# An antibody against the helical face of DNA polymerase III subunit chi

The antibody Fv described here covers a largely helical surface of DNA polymerase III subunit chi from Pseudomonadota. One helix presents several acidic side chains, a lysine and a tryptophan, while nearby loops, a strand and a second helix complete the patch. All structures and effects on binding come from a predictive model, and none is measured.

Target: MTRIDFHLNVSDHLLYTCRLIRKAYGSGLKIVCYSTRPEVLENLDKLLWTFSEEDFLPHVLSGHPGVADTPIVLTDKADDISHYDLLINLDEQWPPFFARFERLVEIVGTDESNKALARQRYKFYKERGYPLNTFDRATA

Starting antibody: VH: EVKLLESGGGLVQPGGSQKLSCAASGFTFSKYFMSWVRQAPGKGLEWIGEIRPGDGTVNYTPSLKDKFIISRDNAKNTLYLQMSKVRSEDTALYYCARSDAEGMDYWGQGTTLTVSS VL: DIVMTQAAFSNPVTLGTSASISCRSSKSLSPSFGLISLYWYLQKPGQSPQLLIYQLSNRASGVPDRFSSSGSGTDFTLRISRVEAEDVGVYYCAQLLNFHYTFGGGTKLEIK

Predicted complex (target, then binder):
């Protein structure tokens, strides 16, 4: 059953996500990042290339012919992605395909509207019996 | 030190073709998006397009998509702009720029293309 | 595509006073994680453009804190406190949407 971790009070979502991806990639995991907002995926794609001068994090957007062979995939949908280690949610809605992953990370910002939507997703997962953990990142 | 140097400009006849180059140094070229921007005499900046690291996907200004081909050679740290069927309105100073999540942070000095009979 | 509109000229300013340069988008720009993909560039006379502001309000490396930018929706403003002679040039706003940059027409700042 998917293990779901909520990372709370994150001040810089995209930089935090880059650091999380780097750690997970270094541990040999295959990662999927989900958002329905094109600007989120666009900014994450650009940041992943350059946020660390020393690291190379191979990644593609979904629909690219190399998706199956690339450990990091940025996507707005489930099609043709065989990765199942780690899903990172950057959207306001839960990813409809989250249950096929071993782990889901939910990233929650400091803005009240973002927090309110995250509480709805937390309630949804809790009502369906998923294992939930919370981690407060306010001390960034 | 980041450096970008455009070349390959000059005089071209209407209907002709031209290929511009941008030599890059001082950074890991293969990790950066690279853009071409042009500026017609006395006019503002016009973004032509940019090429993605890795897969080399190019995003163009839609009205310019059929006129330009952007490519890169990571082994030579060089960005290219191929143009065809040039017209007088293509007369401009052509800049290459390095870009990332923070925008176009370094620009070359540009190379001038003049389309005249 | 989004159209970015700027007046071609600002009023000439006295050294040491404040200046404002406006930029208007044809479509409302919504924040994503508190960020708006709105940029400012300066082209000094005879020079290549240089990045001043990225993602609405972040100053690029080496840009003095007398430059600031704000706005929301369709209306954005670059402010320059204590204008210096080196600030003369053309200021361009730009936006990023679906991997496409669009520049405004540029606003020329002049010193009295």
């Amino acid at each position: 059953m998917t293990r779901i971790d909520f990372h709370l009070n994150v001040s810089d979502h995209l930089l935090y996500t880059c650091r999380l991806i780097r750690k997970a990639y270094g541990s040999g995991l295959k990662i999927v990042c989900y958002s329905t907002r094109p600007e989120v995926l666009e900014n994450l794609d650009k940041l992943l290339w350059t946020f660390s001068e020393e690291d190379f994090l191979p990644h593609v957007l979904s629909g690219h012919p190399g998706v199956a062979d690339t450990p990091i995939v940025l996507t707005d949908k489930a099609d043709d992605i065989s990765h199942y280690d780690l899903l990172i949610n950057l959207d306001e809605q839960w990813p409809p395909f989250f249950a096929r992953f071993e782990r889901l990370v939910e990233i929650v910002g400091t803005d009240e509207s973002n927090k309110a939507l995250a509480r709805q997703r937390y309630k949804f997962y809790k009502e369906r019996g998923y294992p939930l953990n919370t981690f407060d990142r306010a001390t960034a | 030190e980041v450096k970008l140097l455009e070349s390959g400009g000059g005089l071209v006849q209407p209907g002709g073709s031209q290929k511009l180059s941008c030599a890059a140094s001082g950074f890991t070229f293969s990790k950066y998006f690279m853009s071409w921007v042009r500026q017609a005499p006395g006019k503002g900046l016009e973004w032509i397009g940019e090429i993605r690291p890795g897969d080399g996907t190019v995003n163009y200004t839609p009205s310019l998509k059929d006129k330009f081909i952007i490519s890169r050679d990571n082994a030579k740290n060089t960005l290219y702009l191929q143009m065809s069927k040039v017209r007088s309105e293509d007369t401009a100073l052509y800049y290459c720029a390095r870009s990332d999540a923070e925008g176009m942070d370094y620009w070359g000095q540009g190379t001038t293309l003049t389309v005249s009979s | 595509d989004i159209v970015m509109t700027q007046a071609a000229f600002s009023n000439p300013v006295t050294l040491g006073t404040s200046a404002s340069i406006s930029c208007r988008s044809s479509k409302s720009l919504s924040p994503s994680f508190g960020l708006i993909s709105l940029y400012w560039y300066l082209q000094k006379p005879g020079q290549s453009p240089q990045l001043l502001i990225y993602q609405l309000s972040n100053r690029a490396s080496g840009v003095p804190d007398r430059f600031s930018s704000s706005g929301s929706g369709t209306d954005f403003t670059l402010r320059i406190s204590r204008v210096e002679a080196e600030d003369v040039g053309v200021y361009y706003c730009a936006q990023l949407l679906n991997f496409h940059y669009t520049f405004g027409g540029g606003t020329k700042l002049e010193i009295k």

Residues are numbered sequentially along each chain. Antibody residues are marked heavy or light, and all others belong to the target. Each variant is compared with its parent, the best design so far.

## The light loops and the central helix

The first variant changes H to K at light position 100, where the histidine only grazes E42. If this change is introduced, binding is predicted to improve, and the variant becomes the parent. The lysine also just grazes E42, so any benefit may come from longer-range attraction to the acidic helix.

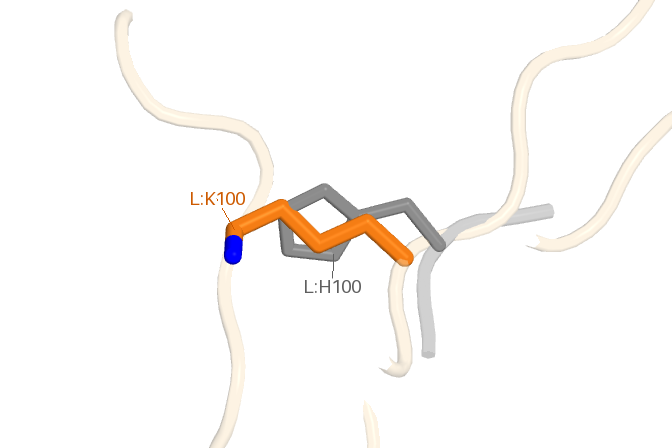
H to K at light position 100 is shown with the old side chain gray and the new one orange; target residues, blue in other close-ups, are too distant to appear. These views use one predicted model apiece and draw its polar contacts as dashes; some don't hold up in repeat predictions, and the text doesn't count them.

Light L97 likewise lies at the edge of E42. Following L to R at light position 97, predicted binding is enhanced, and the arginine is kept. Its contact remains marginal, which again suggests a charge effect.

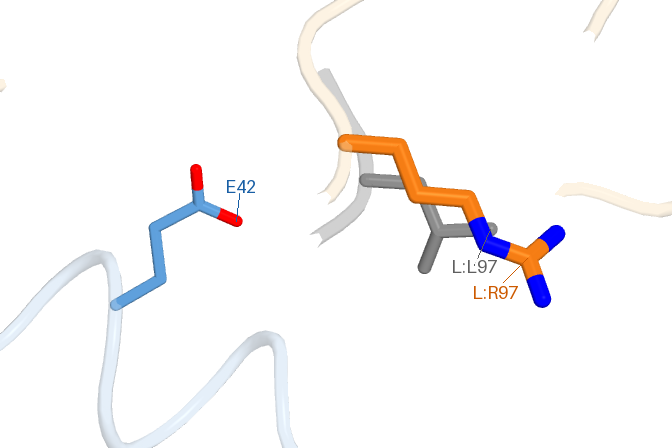
L to R at light position 97 is shown beside E42.

The next variant changes F to Y at both heavy position 33 and light position 33. The heavy phenylalanine rests on K46 and W49, the light one on H13, V40 and L90. For this pair, predicted binding is lower, and the parent stands. Heavy Y33 hydrogen-bonds to D45 but leaves W49, and heavy E50 comes close to the like-charged E42. Light Y33 bonds to the backbone of L90 and D91 but leaves V40. The new bonds may not repay the lost nonpolar packing, though neither change is tested alone.

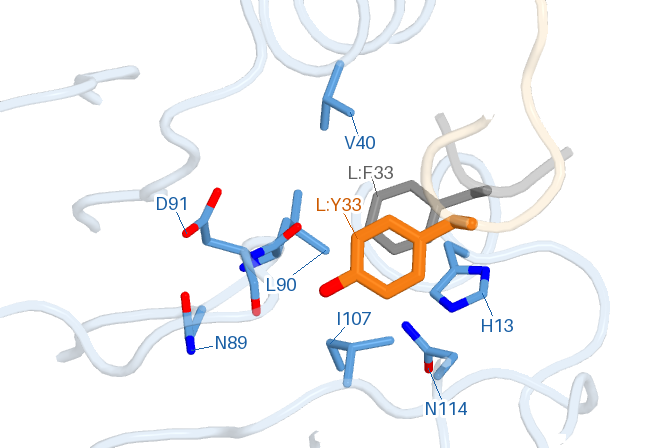
F to Y at light position 33 is shown among H13, V40, L90, D91 and N114.

Two changes come together in the first light loop: S to W at light position 30, which brushes R37 and E39, and S to N at light position 37, which brushes N43. Should both be made, recognition is expected to improve, and both are carried forward. The tryptophan scarcely meets E39, whereas the longer amide of light N37 hydrogen-bonds to N43. That bond is a plausible contributor, but its share is unknown.

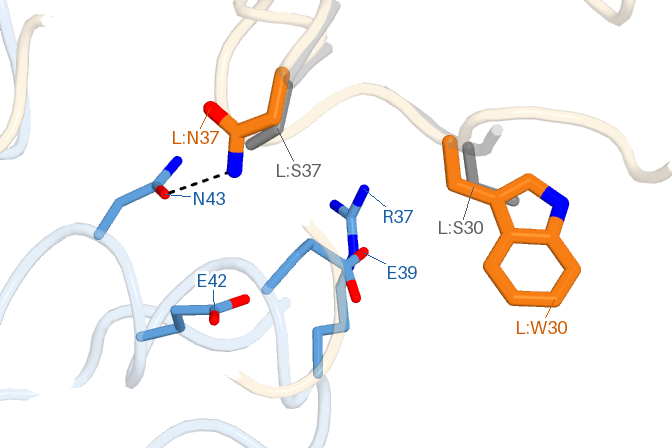
S to W at light position 30 and S to N at light position 37 appear with target R37, E39, E42 and N43.

## The heavy loops and the light-chain phenylalanines

One variant combines K to L at heavy position 31, D to L at heavy position 55, S to G at light position 32 and F to Y at light position 33. Heavy K31 hydrogen-bonds to the target backbone at W49, S52, E53 and D55, and heavy D55 bonds to H64. Light S32 lies against E39 and V40, and light F33 against H13, L14, V40 and L90. If these changes are introduced, modelled binding weakens greatly, and they are dropped. No reliable pose emerges. Leucine side chains cannot supply the old hydrogen bonds, which may be part of the cause.

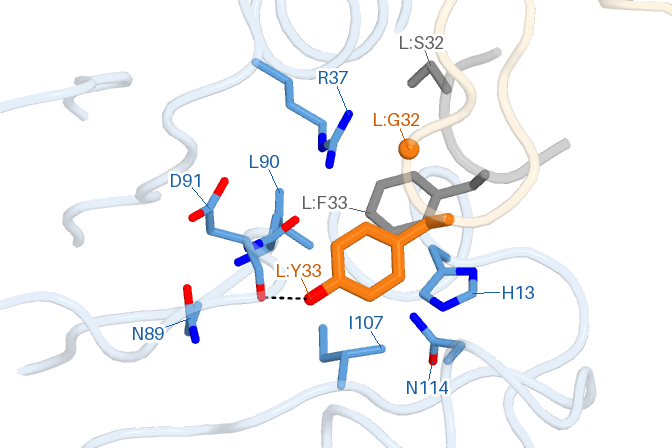
F to Y at light position 33 and S to G at light position 32 are shown near H13, R37, L90 and N114.

Next come R to Y at light position 97, on the fringe of E42, and F to K at light position 99, whose ring spans E42, D45, K46 and L61. Following these changes, predicted binding is sharply reduced, and the parent stays. Light Y97 skims P38 and E42. Light K99 keeps a backbone hydrogen bond to E42 but packs against that residue alone. Losing the broad aromatic surface and losing the arginine may both matter.

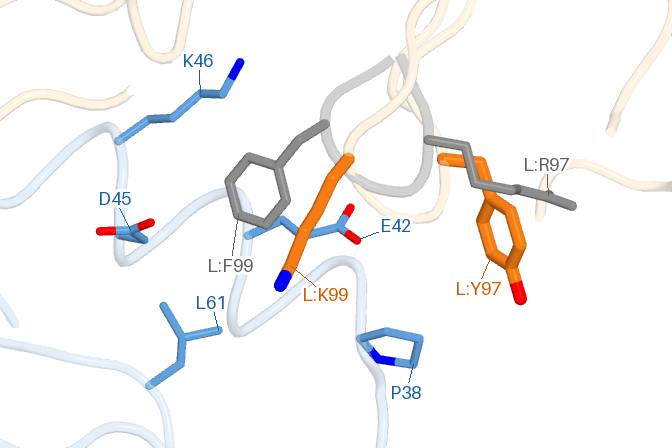
F to K at light position 99 and R to Y at light position 97 appear with P38, E42, D45, K46 and L61.

Heavy P53 sits against W49. Should P to F at heavy position 53 be made, recognition is predicted to deteriorate severely, so the proline stays. The variant cannot be placed with confidence. A phenyl ring probably crowds the tryptophan, and the loop may also need proline's rigidity.

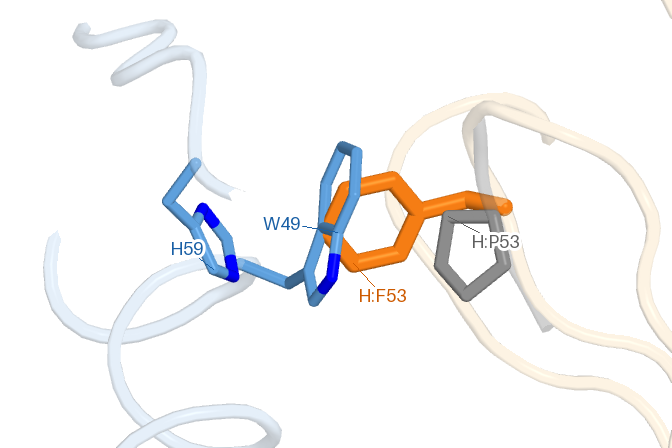
P to F at heavy position 53 is laid onto the parent's pose beside W49 and H59.

## Light-chain backbone bonds and the third heavy loop

The backbone of light P31 hydrogen-bonds to R37. For P to W at light position 31, computed binding is lower, and the change is discarded. The tryptophan only brushes R37 and E39, and light S32 comes away from V40. A bulky ring may shift the loop while offering little packing in return.

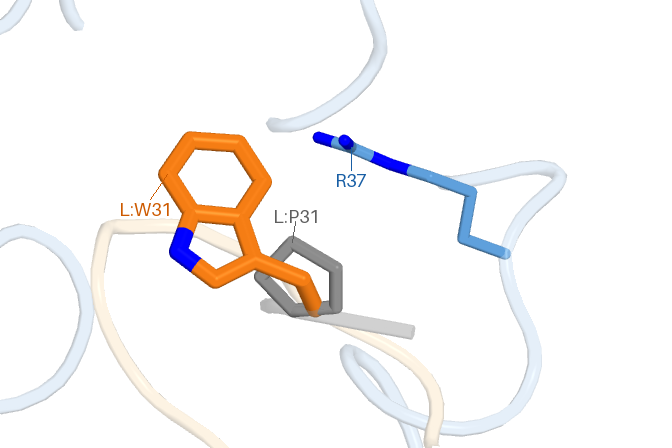
P to W at light position 31 is shown beside R37.

Light N98 bonds to E42 through its backbone. If N to K at light position 98 is introduced, binding is expected to weaken, so the asparagine remains. The backbone bond persists, leaving the loss unexplained by contacts. Positive charge apparently does not help everywhere in this loop.

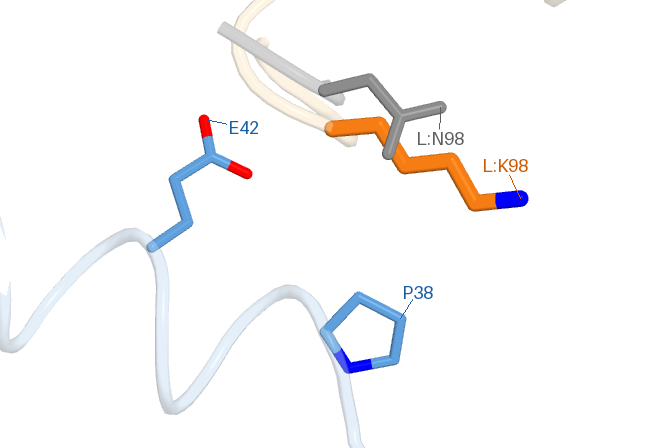
N to K at light position 98 appears with P38 and E42.

Heavy D100 leans on T50. Following D to M at heavy position 100, predicted binding is essentially unaltered, and the parent is retained. Methionine makes only glancing contact with K46 and T50, suggesting that the aspartate's packing contributes little.

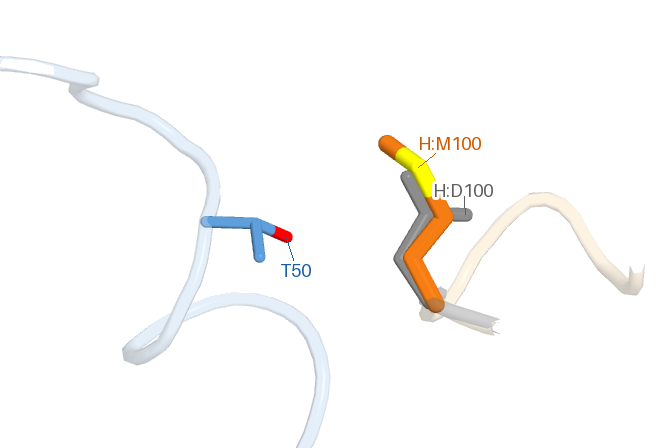
D to M at heavy position 100 is shown beside T50.

A broader variant changes F to E at heavy position 33, A to D at heavy position 101, P to Y at light position 31 and S to Y at light position 32. Both heavy residues meet K46, with the phenylalanine also on W49 and the alanine on L47. The light pair contacts R37, E39 and V40. Should all four changes be made, modelled recognition deteriorates steeply, and none is kept. There is no dependable pose to inspect. Burying carboxylates and crowding the light loop are both possible causes.

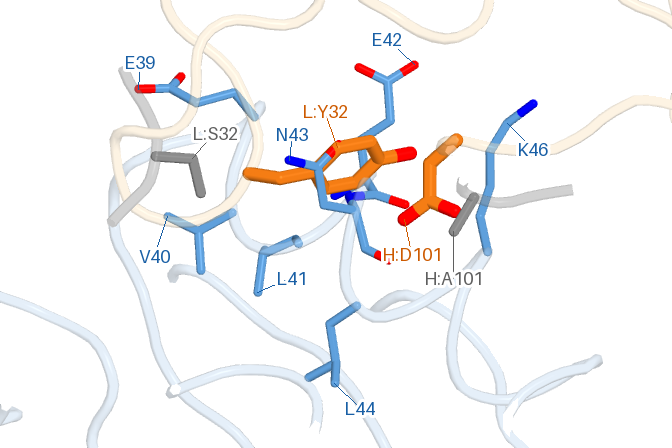
S to Y at light position 32 and A to D at heavy position 101 are laid onto the parent's pose near E39, V40, N43 and K46.

Another combination changes G to D at heavy position 54, D to T at heavy position 100, W to A at light position 30 and P to K at light position 31. In that order, the old residues graze W49, rest on T50, graze E39 and make a backbone bond to R37. For this set, predicted binding is higher, and the variant becomes the parent. Heavy D54 now packs against W49 and light A30 against E39, while light S32 trades its V40 contact for a hydrogen bond to E39. Heavy T100 and light K31 hardly reach the target. A closer fit around W49 and E39 may explain the gain, but no single change can be credited.

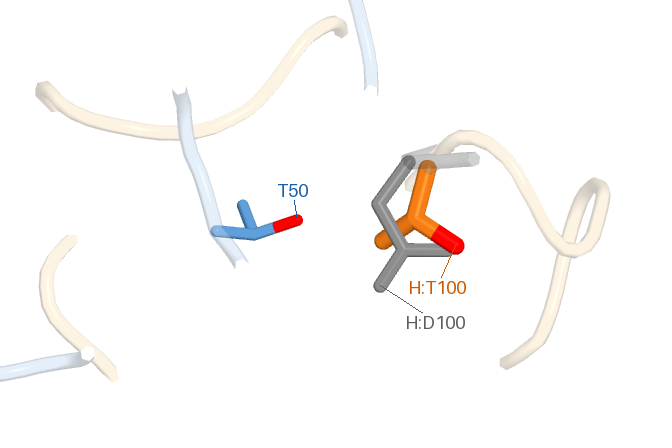
D to T at heavy position 100 is shown beside T50.

## The first two heavy loops and the third light loop

The next changes are K to R at heavy position 31, Y to E at heavy position 32, L to T at light position 96 and Y to F at light position 101. Heavy K31 holds the target backbone, and heavy Y32 rests on T50 while hydrogen-bonding to E53. Light L96 covers E42 and K46, and light Y101 skims K46. If this set is introduced, binding is predicted to weaken greatly, and the parent stands. Heavy R31 keeps only the backbone bond to S52, and the other new residues make faint contact. Arginine may fit the lysine's site poorly, and heavy E32 may be repelled by E53.

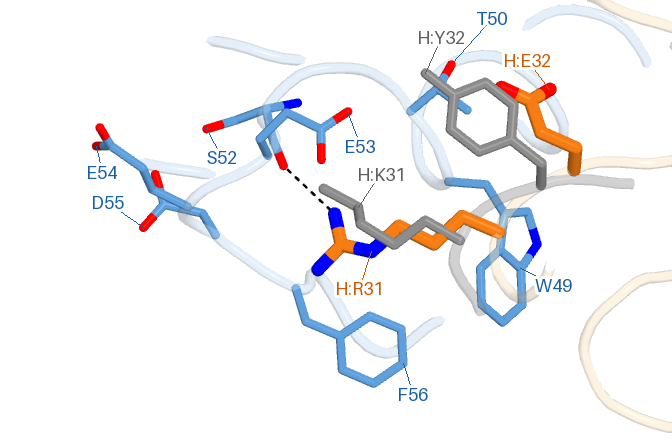
K to R at heavy position 31 and Y to E at heavy position 32 appear with target W49, T50, S52, E53 and D55.

A further variant changes Y to L at heavy position 32, D to E at heavy position 55, Q to N at light position 55 and F to I at light position 99. The old heavy residues bond to E53 and H64 respectively, the glutamine brushes N43, and the phenylalanine covers the central helix and L61. Following these changes, computed binding is much reduced, and they are set aside. The pose is uncertain, but branched aliphatic side chains may be poor substitutes for the two flat rings.

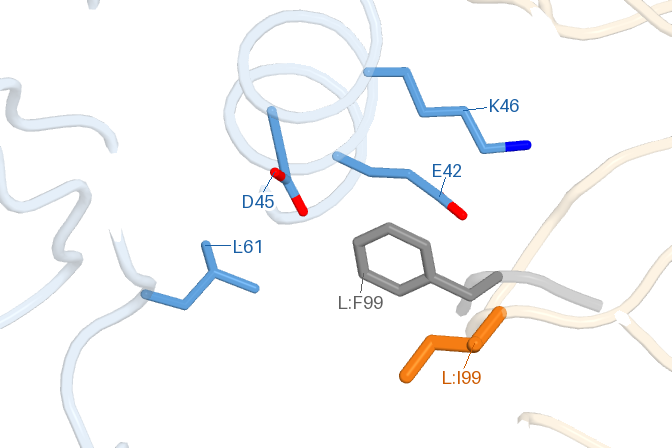
F to I at light position 99 is laid onto the parent's pose among E42, D45, K46 and L61.

Light N98 still makes its backbone bond to E42. For N to D at light position 98, predicted binding is about steady, and the parent is unchanged. The bond survives. Aspartate closely matches asparagine in shape, which may be why it is tolerated where the longer lysine is not.

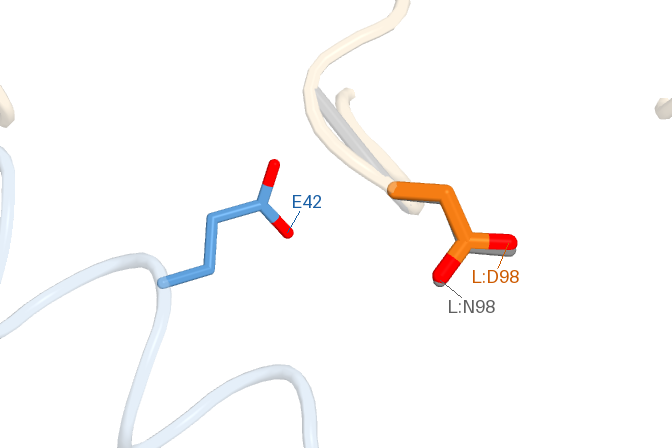
N to D at light position 98 is shown beside E42.

Y to L at heavy position 32 is also combined with S to R at heavy position 99, N to G at light position 98 and F to L at light position 99. The tyrosine engages T50 and E53, and the serine just reaches K46. Both light residues make backbone bonds to E42, with the ring lying across the helix. Should these changes be made, recognition is expected to deteriorate greatly, and none is adopted. No trustworthy pose results. The same two rings are missing again, though an arginine near K46 or a glycine-loosened loop could also contribute.

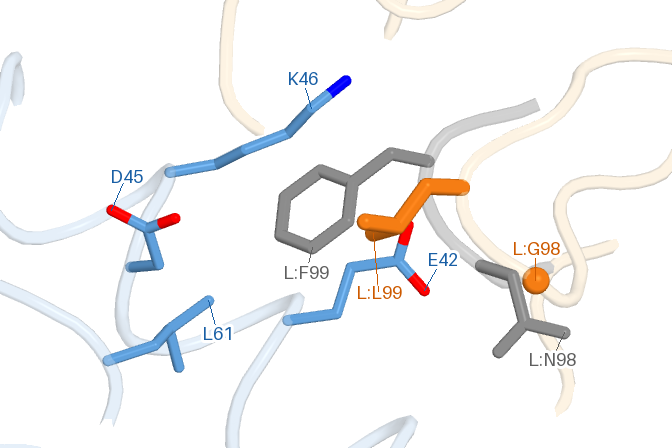
F to L at light position 99 and N to G at light position 98 are laid onto the parent's pose with E42, D45, K46 and L61.

Y to D at heavy position 32 and D to E at heavy position 55 replace the partners of T50, E53 and H64. If this pair is introduced, modelled binding weakens sharply, and the parent is kept. Heavy D32 only grazes T50, and heavy E55 finds no stable contact. Farther away, light S32 loses its bond to E39, and light F99 lifts off D45 and K46. These distant losses suggest that the changes disturb how the whole antibody sits.

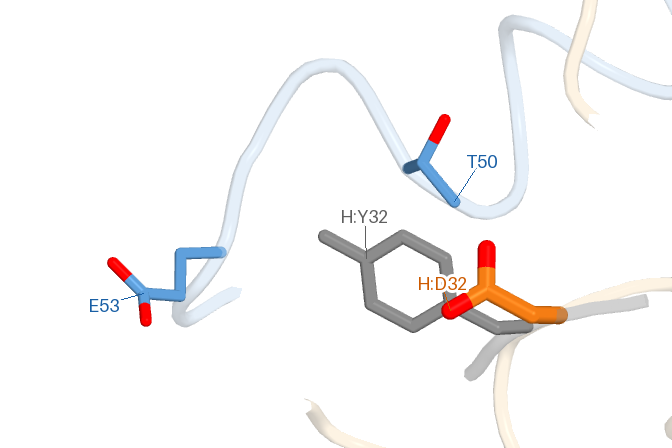
Y to D at heavy position 32 appears with T50 and E53.

## The whole interface

The best design carries G to D at heavy position 54 and D to T at heavy position 100. Its light chain has S to A at position 30, P to K at 31, S to N at 37, L to R at 97 and H to K at 100. It is predicted to bind far better than the starting antibody, with a confidently modelled interface.

Final antibody: VH: EVKLLESGGGLVQPGGSQKLSCAASGFTFSKYFMSWVRQAPGKGLEWIGEIRPDDGTVNYTPSLKDKFIISRDNAKNTLYLQMSKVRSEDTALYYCARSTAEGMDYWGQGTTLTVSS VL: DIVMTQAAFSNPVTLGTSASISCRSSKSLAKSFGLINLYWYLQKPGQSPQLLIYQLSNRASGVPDRFSSSGSGTDFTLRISRVEAEDVGVYYCAQLRNFKYTFGGGTKLEIK

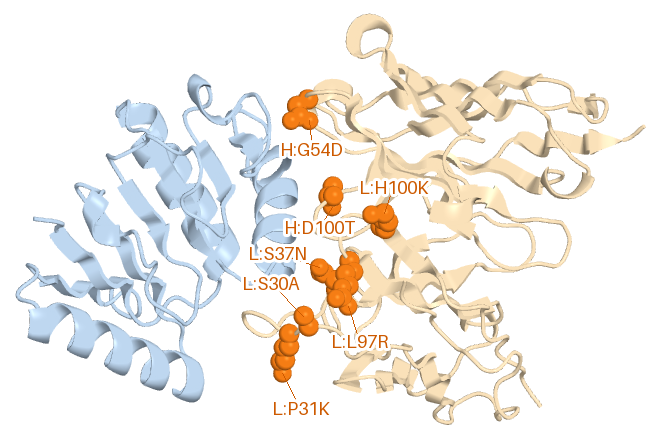
The final complex shows the target in pale blue and the antibody in pale orange, with side chains that differ from the start as orange spheres.

The predictions favor keeping aromatic side chains at the main packing sites: heavy Y32 on T50, heavy F33 on K46 and W49, light F33 near V40 and L90, and light F99 across the central helix. They also favor compact residues at heavy P53 and heavy A101. Polar contacts come from heavy K31 on the target backbone, heavy D55 on H64, and the untested salt bridges from heavy E50 to K46 and heavy R52 to D45. Of all these residues, only the proline is changed in isolation.

The predicted gains lie at positions that start with little contact. Basic side chains are favored at light positions 97 and 100, as are combinations that add an amide beside N43 or a closer fit at E39 and W49. Heavy position 100 appears tolerant. The predictions argue against large rings at heavy position 53 and light position 31, lysine at light position 98, and combinations that trade the packing aromatics for charged or aliphatic side chains.